# A helical minibinder for the bacterial ATP synthase epsilon chain

Target sequence, the epsilon chain: MDITIVTPDGELYKETVNSIIVSSSNNGNYEILPDHLPIVSTIDTGYIKLCQNDLVYFVVVINGIVENRNNQIRVIAQDAYIGKSKDQAMENLEQIRKDRINENKKRNIELAKAEKELQKQIKQTGAGSL

Starting binder, 85 residues: NSEVFWLVLIEVIIALEANPKPVSILMDYAEKLAKGEEIDADELERQLIESVDDPSEEGKKRFLEKLREIFESAWERVERRLAAQ

In silico complex, binder last:
Amino acid sequence: MDITIVTPDGELYKETVNSIIVSSSNNGNYEILPDHLPIVSTIDTGYIKLCQNDLVYFVVVINGIVENRNNQIRVIAQDAYIGKSKDQAMENLEQIRKDRINENKKRNIELAKAEKELQKQIKQTGAGSL
Amino acid sequence: NSEVFWLVLIEVIIALEANPKPVSILMDYAEKLAKGEEIDADELERQLIESVDDPSEEGKKRFLEKLREIFESAWERVERRLAAQ
Repeated sequence: MDITIVTPDGELYKETVNSIIVSSSNNGNYEILPDHLPIVSTIDTGYIKLCQNDLVYFVVVINGIVENRNNQIRVIAQDAYIGKSKDQAMENLEQIRKDRINENKKRNIELAKAEKELQKQIKQTGAGSL
Repeated sequence: NSEVFWLVLIEVIIALEANPKPVSILMDYAEKLAKGEEIDADELERQLIESVDDPSEEGKKRFLEKLREIFESAWERVERRLAAQ
């Protein structure tokens, strides 16, 4: 199945994947495998685990929509940052927020708030390992 | 401006989540916006109307009225949320 992840800044990721796991503060955790029923769901804050054969990536997501239809997954998000681990994806978010201090104050406040919430989610998962 | 419209698209998608054709169209336009393409609002409206299950002129008119209400309500919610920050 194919996944596309976009933000207002452009396309973040577009690849073929074997599966994804969505973990969200508002809808809990669920997995999308090939031939999964059509779904539209939200992510207030959370992350997506991308499984591509033996490669694994994590995308932290803030204010997003996940659409799955006919083995096509589309994600739109106000903010999304990718990494090879949850911690790396969070580092990328934190670094971009710091680099953009005066570009958009409202957006930086939202990013900082989402950062704290995602850190709590990662600590809860990290205590039980991946 | 484009940040507000992005949030409005998200709100409208949530309101239409039971309607896969309109949602698919809105996702296409979110991708266009992410690429920096200009959004043709008249074309978006036309594509949404054509996605309606009832193709009659009256069915299209009712759907258009519902769409405008959904967009207007979404716009108000997004603006209120951003103003409260």

The site lies across several target strands. It includes the hydrophobic Val6, Ile65 and Ile76, a loop around Pro8, and the charged Glu67, Arg69 and Arg74. The starting binder meets it with helices 1 and 2 and serves as the first lead. All structures and binding effects described here, however plausible, are computed predictions and have not been measured.

## Helix 2 and the C-terminus

The first design is S24A/Q85M. Binder Ser24 hydrogen-bonds to target Arg69 and Arg74, while the terminal Gln85 has no stable partner. With both substitutions, modelled binding holds steady, and the starting design remains the current lead. Ala24 keeps only a backbone hydrogen bond to Arg74, and Met85 grazes target Arg107. The serine hydroxyl appears dispensable, at least in this pairing.

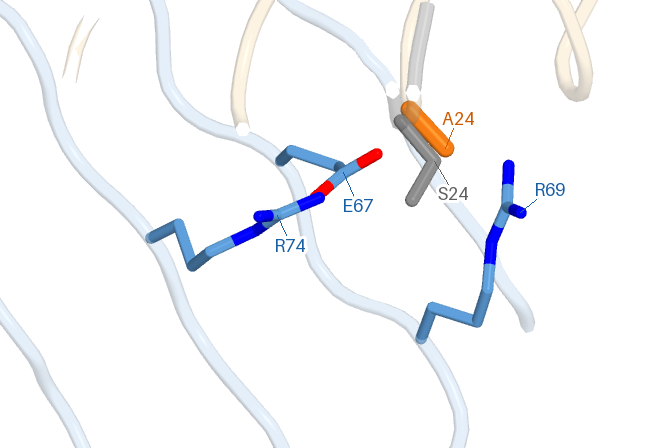
S24A beside target Glu67, Arg69 and Arg74, with the old side chain in gray, the new one in orange and target residues in blue. Dashes in these pictures mark polar contacts in a single prediction; the text goes by what most predictions agree on, which may be fewer bonds.

Q85E changes the same unengaged terminal glutamine on its own. Following this substitution, the binder is expected to bind about as tightly as the current lead, so Gln85 stays. Glu85 rests against target Asn104 and hydrogen-bonds to it, but a contact at a presumably mobile chain end may be worth little.

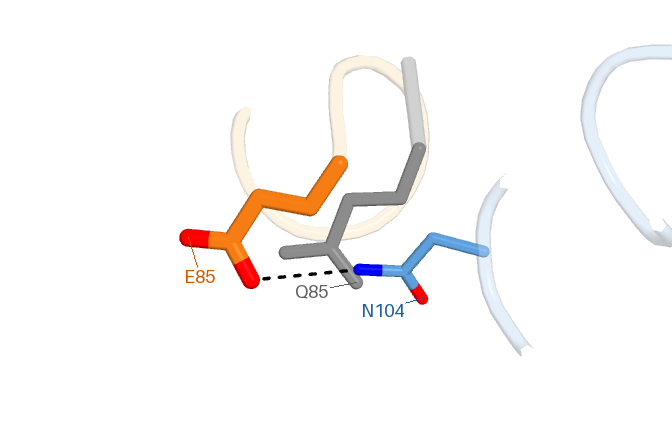
Q85E near target Asn104, with the old binder laid onto the new pose.

M27Q replaces a binder methionine that lies against target Glu67, Arg74 and Ile76. The prediction places it far below the current lead, and Met27 stays. The model finds no reliable placement for this binder, so its contacts cannot be read. Glutamine is similar in length but polar, and burying its amide beside Ile76 is probably costly.

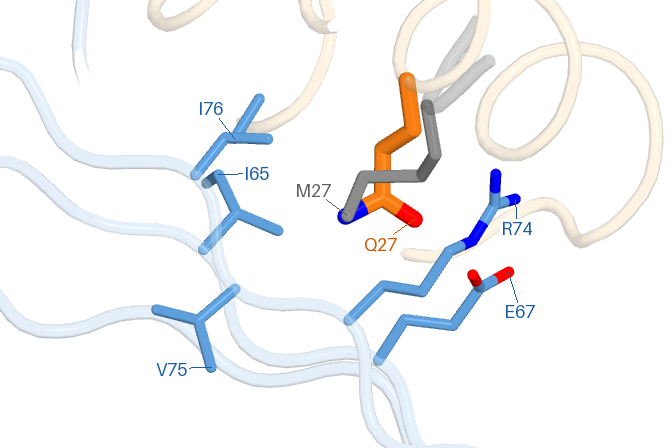
M27Q among target Ile65, Glu67, Arg74, Val75 and Ile76.

## Helix 1 and the following loop

L7D puts a carboxylate where binder Leu7 leans on target Gln78. Predicted binding is essentially unchanged, and the lead keeps leucine. Asp7 only brushes Gln78, which suggests that this packing contributes little.

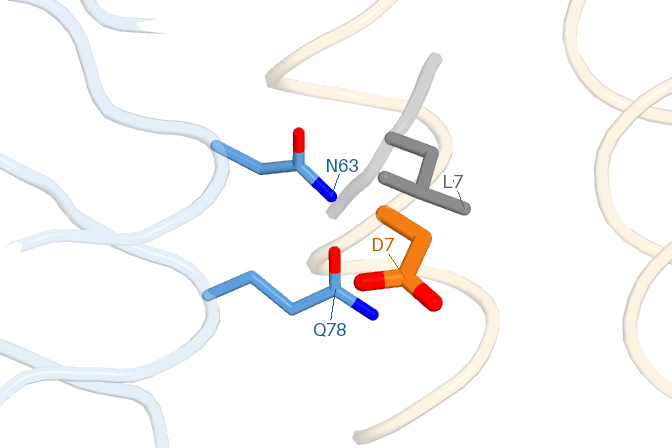
L7D with target Asn63 and Gln78.

In E17L/Q47E, the binder's loop residue Glu17 starts with only a glancing contact to target Val40, and Gln47 in helix 3 has no lasting contact. The binder is now predicted to bind more tightly, and this design becomes the current lead. Leu17 settles against target Val40 and Thr42, while Glu47 stays unengaged. Covering nonpolar surface with leucine is the likelier explanation, though the two substitutions are not tested separately.

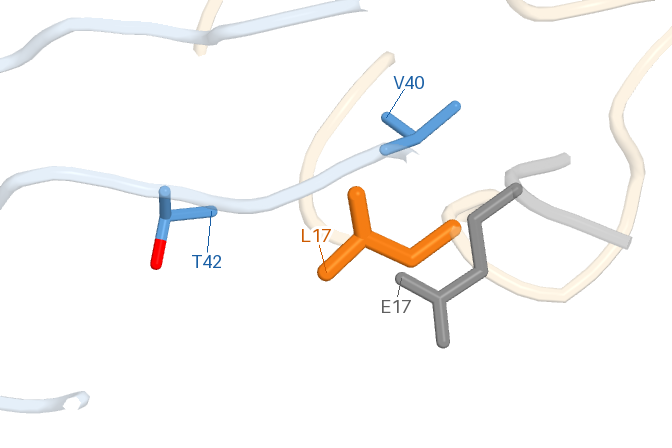
E17L with target Val40 and Thr42.

W6Y/V23A alters both contacting helices. Binder Trp6 packs against target Val6, Thr7, Pro8, Ile76 and Ala77 and hydrogen-bonds to the Ala77 backbone, while binder Val23 touches target Val40. The model puts the pair level with the current lead, and it is not adopted. Tyr6 hydrogen-bonds to the backbones of both Val6 and Ala77, whereas Ala23 loses hold of Val40. Elsewhere, binder Glu3 and Ser24 pick up target Pro8 and Glu67 respectively, and binder Ala34 leaves target Gly10. A gain at one substituted position could be masking a loss at the other.

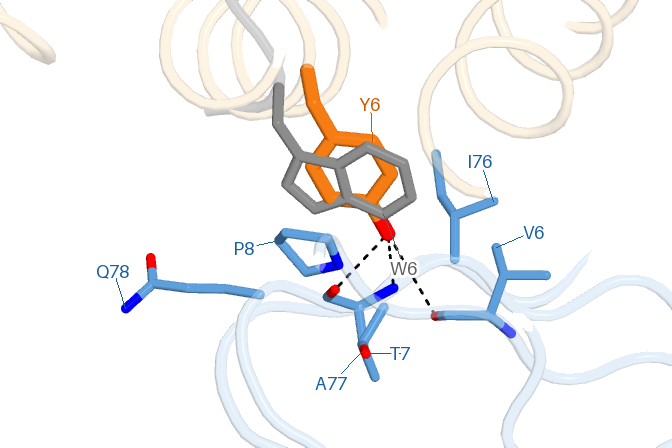
W6Y with target Val6 to Pro8 and Ile76 to Gln78.

I14K replaces a binder isoleucine that, in the current lead, only skims target Thr42, Asn63 and Ile65. Binding rises in the model, and I14K joins the lead. Lys14 forms a hydrogen bond to Asn63. A long side chain with a polar tip probably suits this partly polar edge better than a short, branched hydrocarbon.

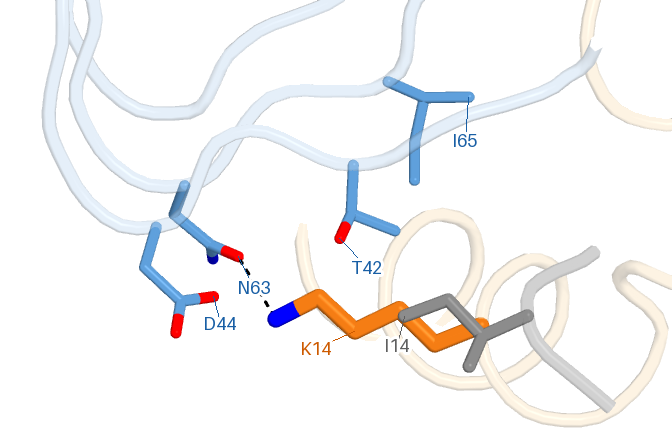
I14K with target Thr42, Asp44, Asn63 and Ile65.

## Helix 4

L82I changes a binder residue with no persistent target contact. The resulting binder is expected to match the current lead, which keeps Leu82. Ile82 is equally unengaged, as fits a conservative swap outside the interface.

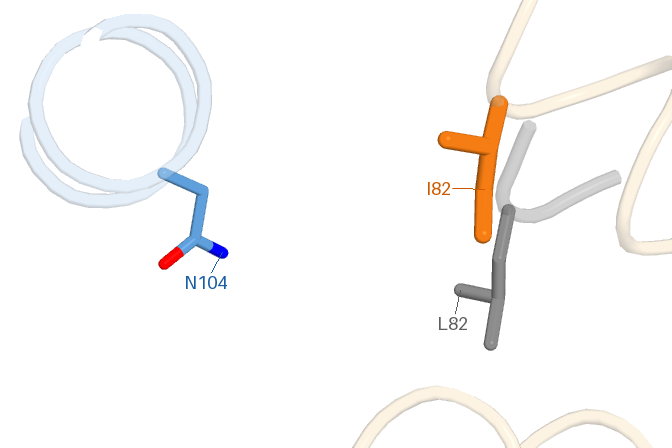
L82I shown with target Asn104.

## The Val40 patch and the surface around target Ala77

L17S/A30Y shrinks binder Leu17, which covers target Val40 and Thr42, and enlarges binder Ala30, which sits on target Ile76. Its computed binding falls below that of the current lead, and neither substitution is kept. Ser17 scarcely reaches Val40. Tyr30 packs against target Val6 and Ile76 and hydrogen-bonds to the Ala77 backbone, but the binder shifts, and its Trp6 loses target Val6, Thr7 and Ile76. Binder Ile10 gains target Asn63 and Gln78, and binder Ser24 bonds to target Glu67. Lost leucine packing, competition between two aromatic rings, or both could explain the drop.

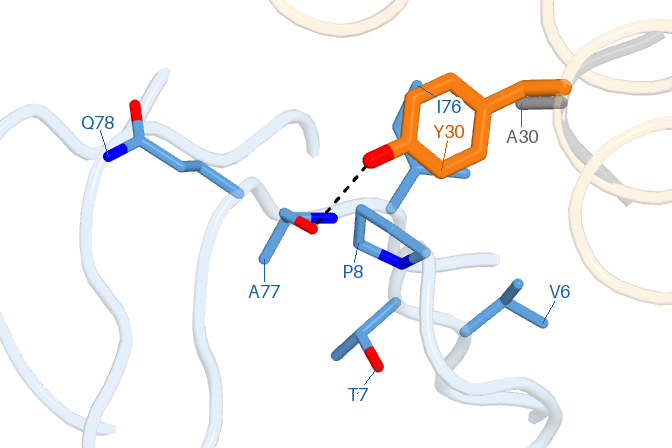
A30Y with target Val6 to Pro8 and Ile76 to Gln78.

W6Y now comes alone, replacing the tryptophan that spans target Val6 to Pro8, Ile76 and Ala77. Predicted binding rises, and this design becomes the current lead. Tyr6 packs against Thr7, Pro8 and Ala77 and again hydrogen-bonds to the Val6 and Ala77 backbones, while binder Ala34 gains contact with Val6. A tyrosine hydroxyl can both donate and accept hydrogen bonds, whereas the tryptophan NH only donates, which may explain the advantage. V23A may have hidden this benefit earlier, although that design also lacks Lys14.

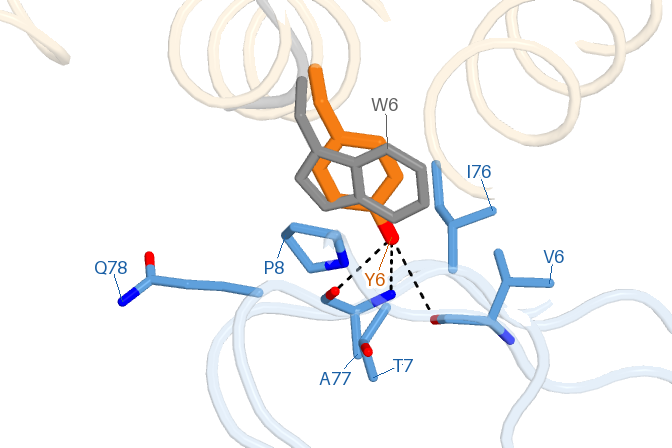
W6Y as a single substitution, beside target Val6, Thr7, Pro8 and Ala77.

## Around target Arg74

D28Q removes the charge from binder Asp28, which forms a salt bridge with target Arg74. The binder is predicted to bind about as tightly as the current lead, so Asp28 stays. Gln28 hardly meets Arg74, binder Ser24 trades its bonds to Arg74 for one to target Glu67, and binder Leu17 loses target Val40. Binder Lys35 gains a salt bridge to target Glu11 but also nears the like-charged Lys14 of the target. These changes may roughly cancel.

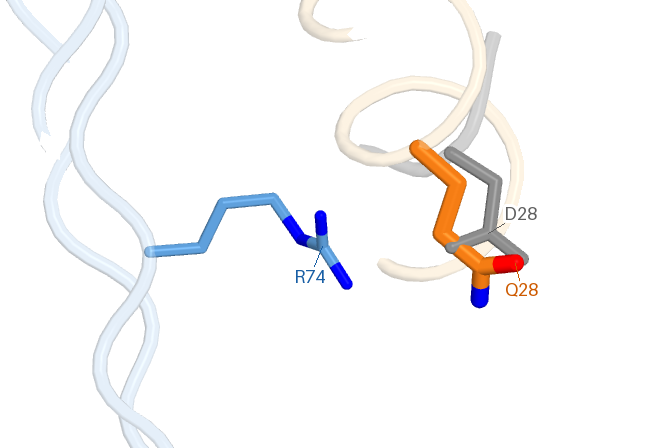
D28Q beside target Arg74.

D28S replaces the same salt-bridging aspartate with a small hydroxyl side chain. The calculation places it level with the current lead, and it is not carried forward. Ser28 hydrogen-bonds to Arg74, and binder Gln85 gains a hydrogen bond to target Asn104. A charge at position 28 seems unnecessary, perhaps because binder Glu31 also pairs with Arg74.

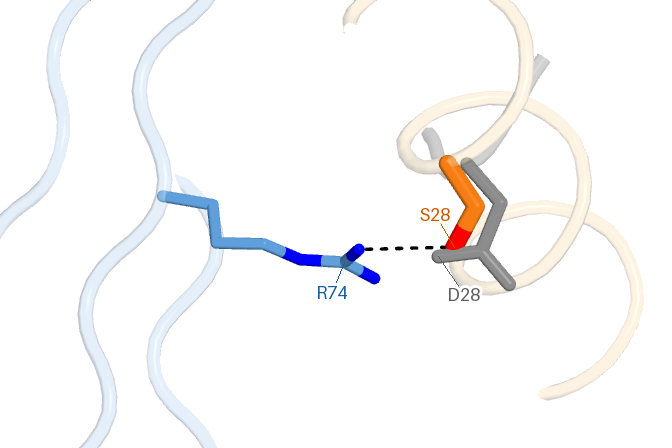
D28S beside target Arg74.

## The target's Pro8 loop and Val40 patch

E3A trims binder Glu3, which in the current lead rests on target Pro8. Modelled binding holds steady, and the lead is unchanged. Ala3 makes no stable contact, so the Glu3 packing looks incidental.

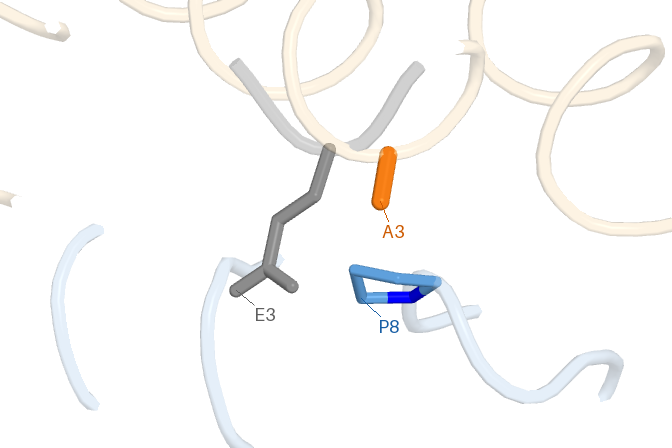
E3A near target Pro8.

L17I moves the branch point of the binder leucine lying on target Val40 and Thr42. Expected binding is about as tight as before, and Leu17 stays. Ile17 contacts target Val40 and Ser41, suggesting that this patch accepts more than one hydrophobic shape.

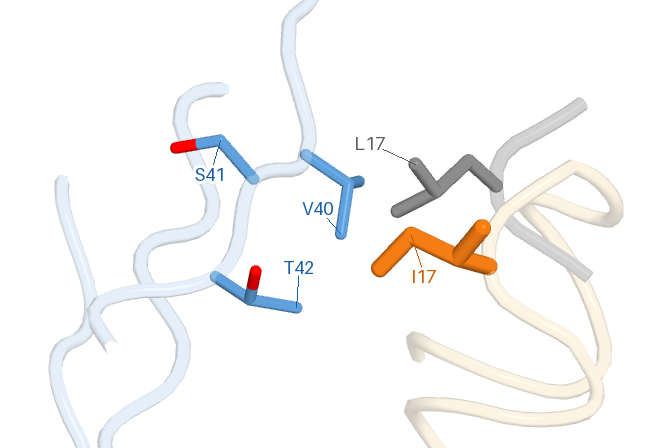
L17I with target Val40, Ser41 and Thr42.

Y6K replaces the binder tyrosine that bridges the target Val6 and Ala77 backbones and lies against Thr7, Pro8 and Ala77. The model ranks it far below the current lead, which keeps Tyr6. Lys6 touches only Pro8, hydrogen-bonding to its backbone. The binder shifts, with its Ile10 reaching target Gln78, its Ala34 reaching target Gly10 and its Glu3 leaving Pro8. A flexible, charged chain apparently cannot reproduce the ring's packing or its well-placed hydroxyl.

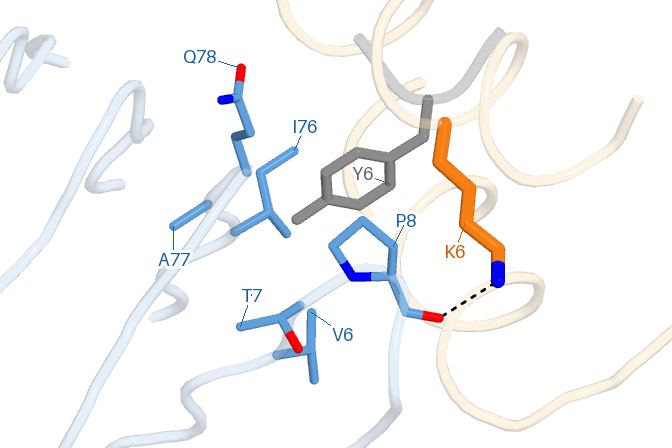
Y6K with target Val6 to Pro8 and Ile76 to Gln78.

## The Arg74 and Val40 edges of the site

E31I swaps binder Glu31, the other salt-bridge partner of target Arg74, for a hydrophobic residue. Binding shows little predicted change, and Glu31 stays. Ile31 packs against target Val6 and Arg74, while binder Lys35 approaches the target's Lys14. The new packing may make up for the lost charge pair, and Asp28 is still present.

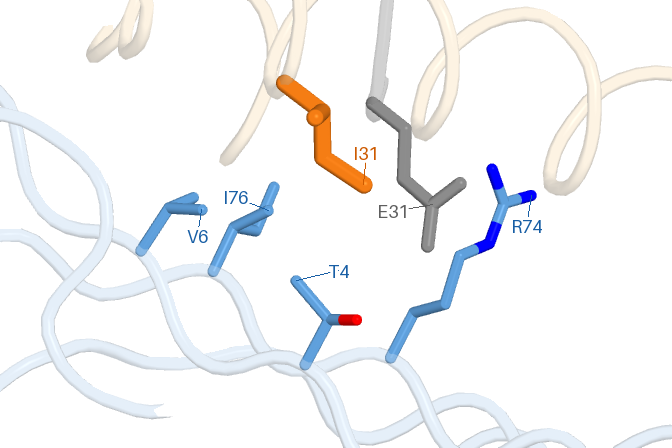
E31I with target Thr4, Val6, Arg74 and Ile76.

L17V shortens the binder side chain covering target Val40 and Thr42. This binder is expected to hold the target as well as the current lead does, and leucine is retained. Val17 touches only Val40. Together with the isoleucine result, this suggests that Val40 is the more useful partner and that the Thr42 contact is optional.

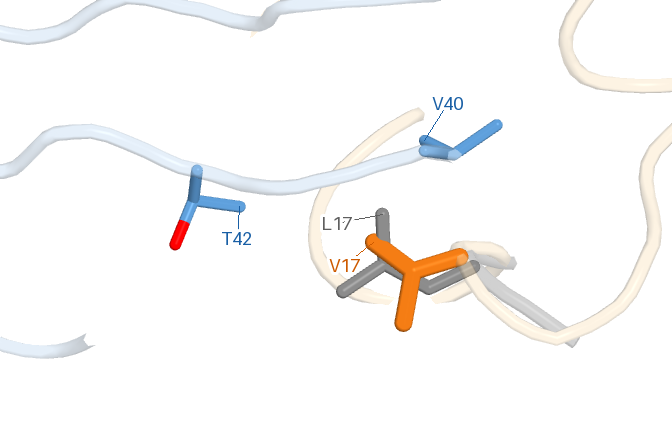
L17V with target Val40 and Thr42.

D28I puts a branched hydrocarbon in place of the binder aspartate paired with target Arg74. The prediction leaves it level with the current lead, and it is not adopted. Ile28 only grazes Arg74, and binder Leu17, Ser24 and Lys35 change contacts as they do with D28Q. Position 28 thus appears to tolerate both polar and nonpolar side chains.

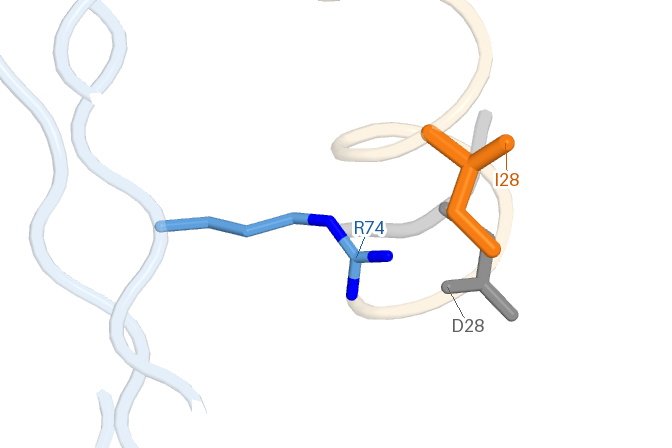
D28I beside target Arg74.

## The whole interface

The best design carries W6Y/I14K/E17L/Q47E. Its predicted binding is far better than that of the starting design, and its interface is modelled with confidence.

Final binder: NSEVFYLVLIEVIKALLANPKPVSILMDYAEKLAKGEEIDADELERELIESVDDPSEEGKKRFLEKLREIFESAWERVERRLAAQ

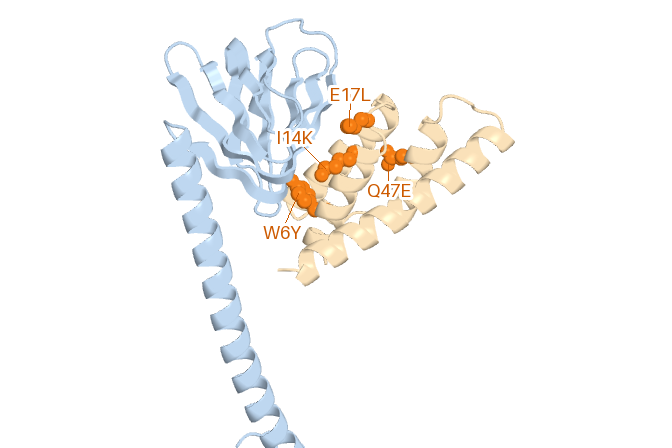
The final complex, with the target in pale blue, the binder in pale orange and the side chains that differ from the start as orange spheres.

The predictions favor a binder anchored at positions 6 and 27. At 6, tyrosine does best of the residues tried, packing beside target Pro8 while bonding to the Val6 and Ala77 backbones. At 27, methionine lays a nonpolar chain across target Ile65 and Ile76. Binder Ile10 and Ile13 help cover the same hydrophobic surface, though neither is varied.

Around these anchors, the predictions favor lysine at 14, within reach of target Asn63, and an aliphatic residue at 17 over target Val40, where leucine, isoleucine and valine fare alike. The salt bridges from binder positions 28 and 31 to target Arg74 can each be given up singly, and positions 3, 7, 24, 82 and 85 tolerate the substitutions tried.

The changes to avoid are lysine at 6 and glutamine at 27, each of which brings a large predicted loss. A bulky ring at 30 combined with a small polar residue at 17 is also disfavored, so the safer choice is to keep 30 small and 17 hydrophobic.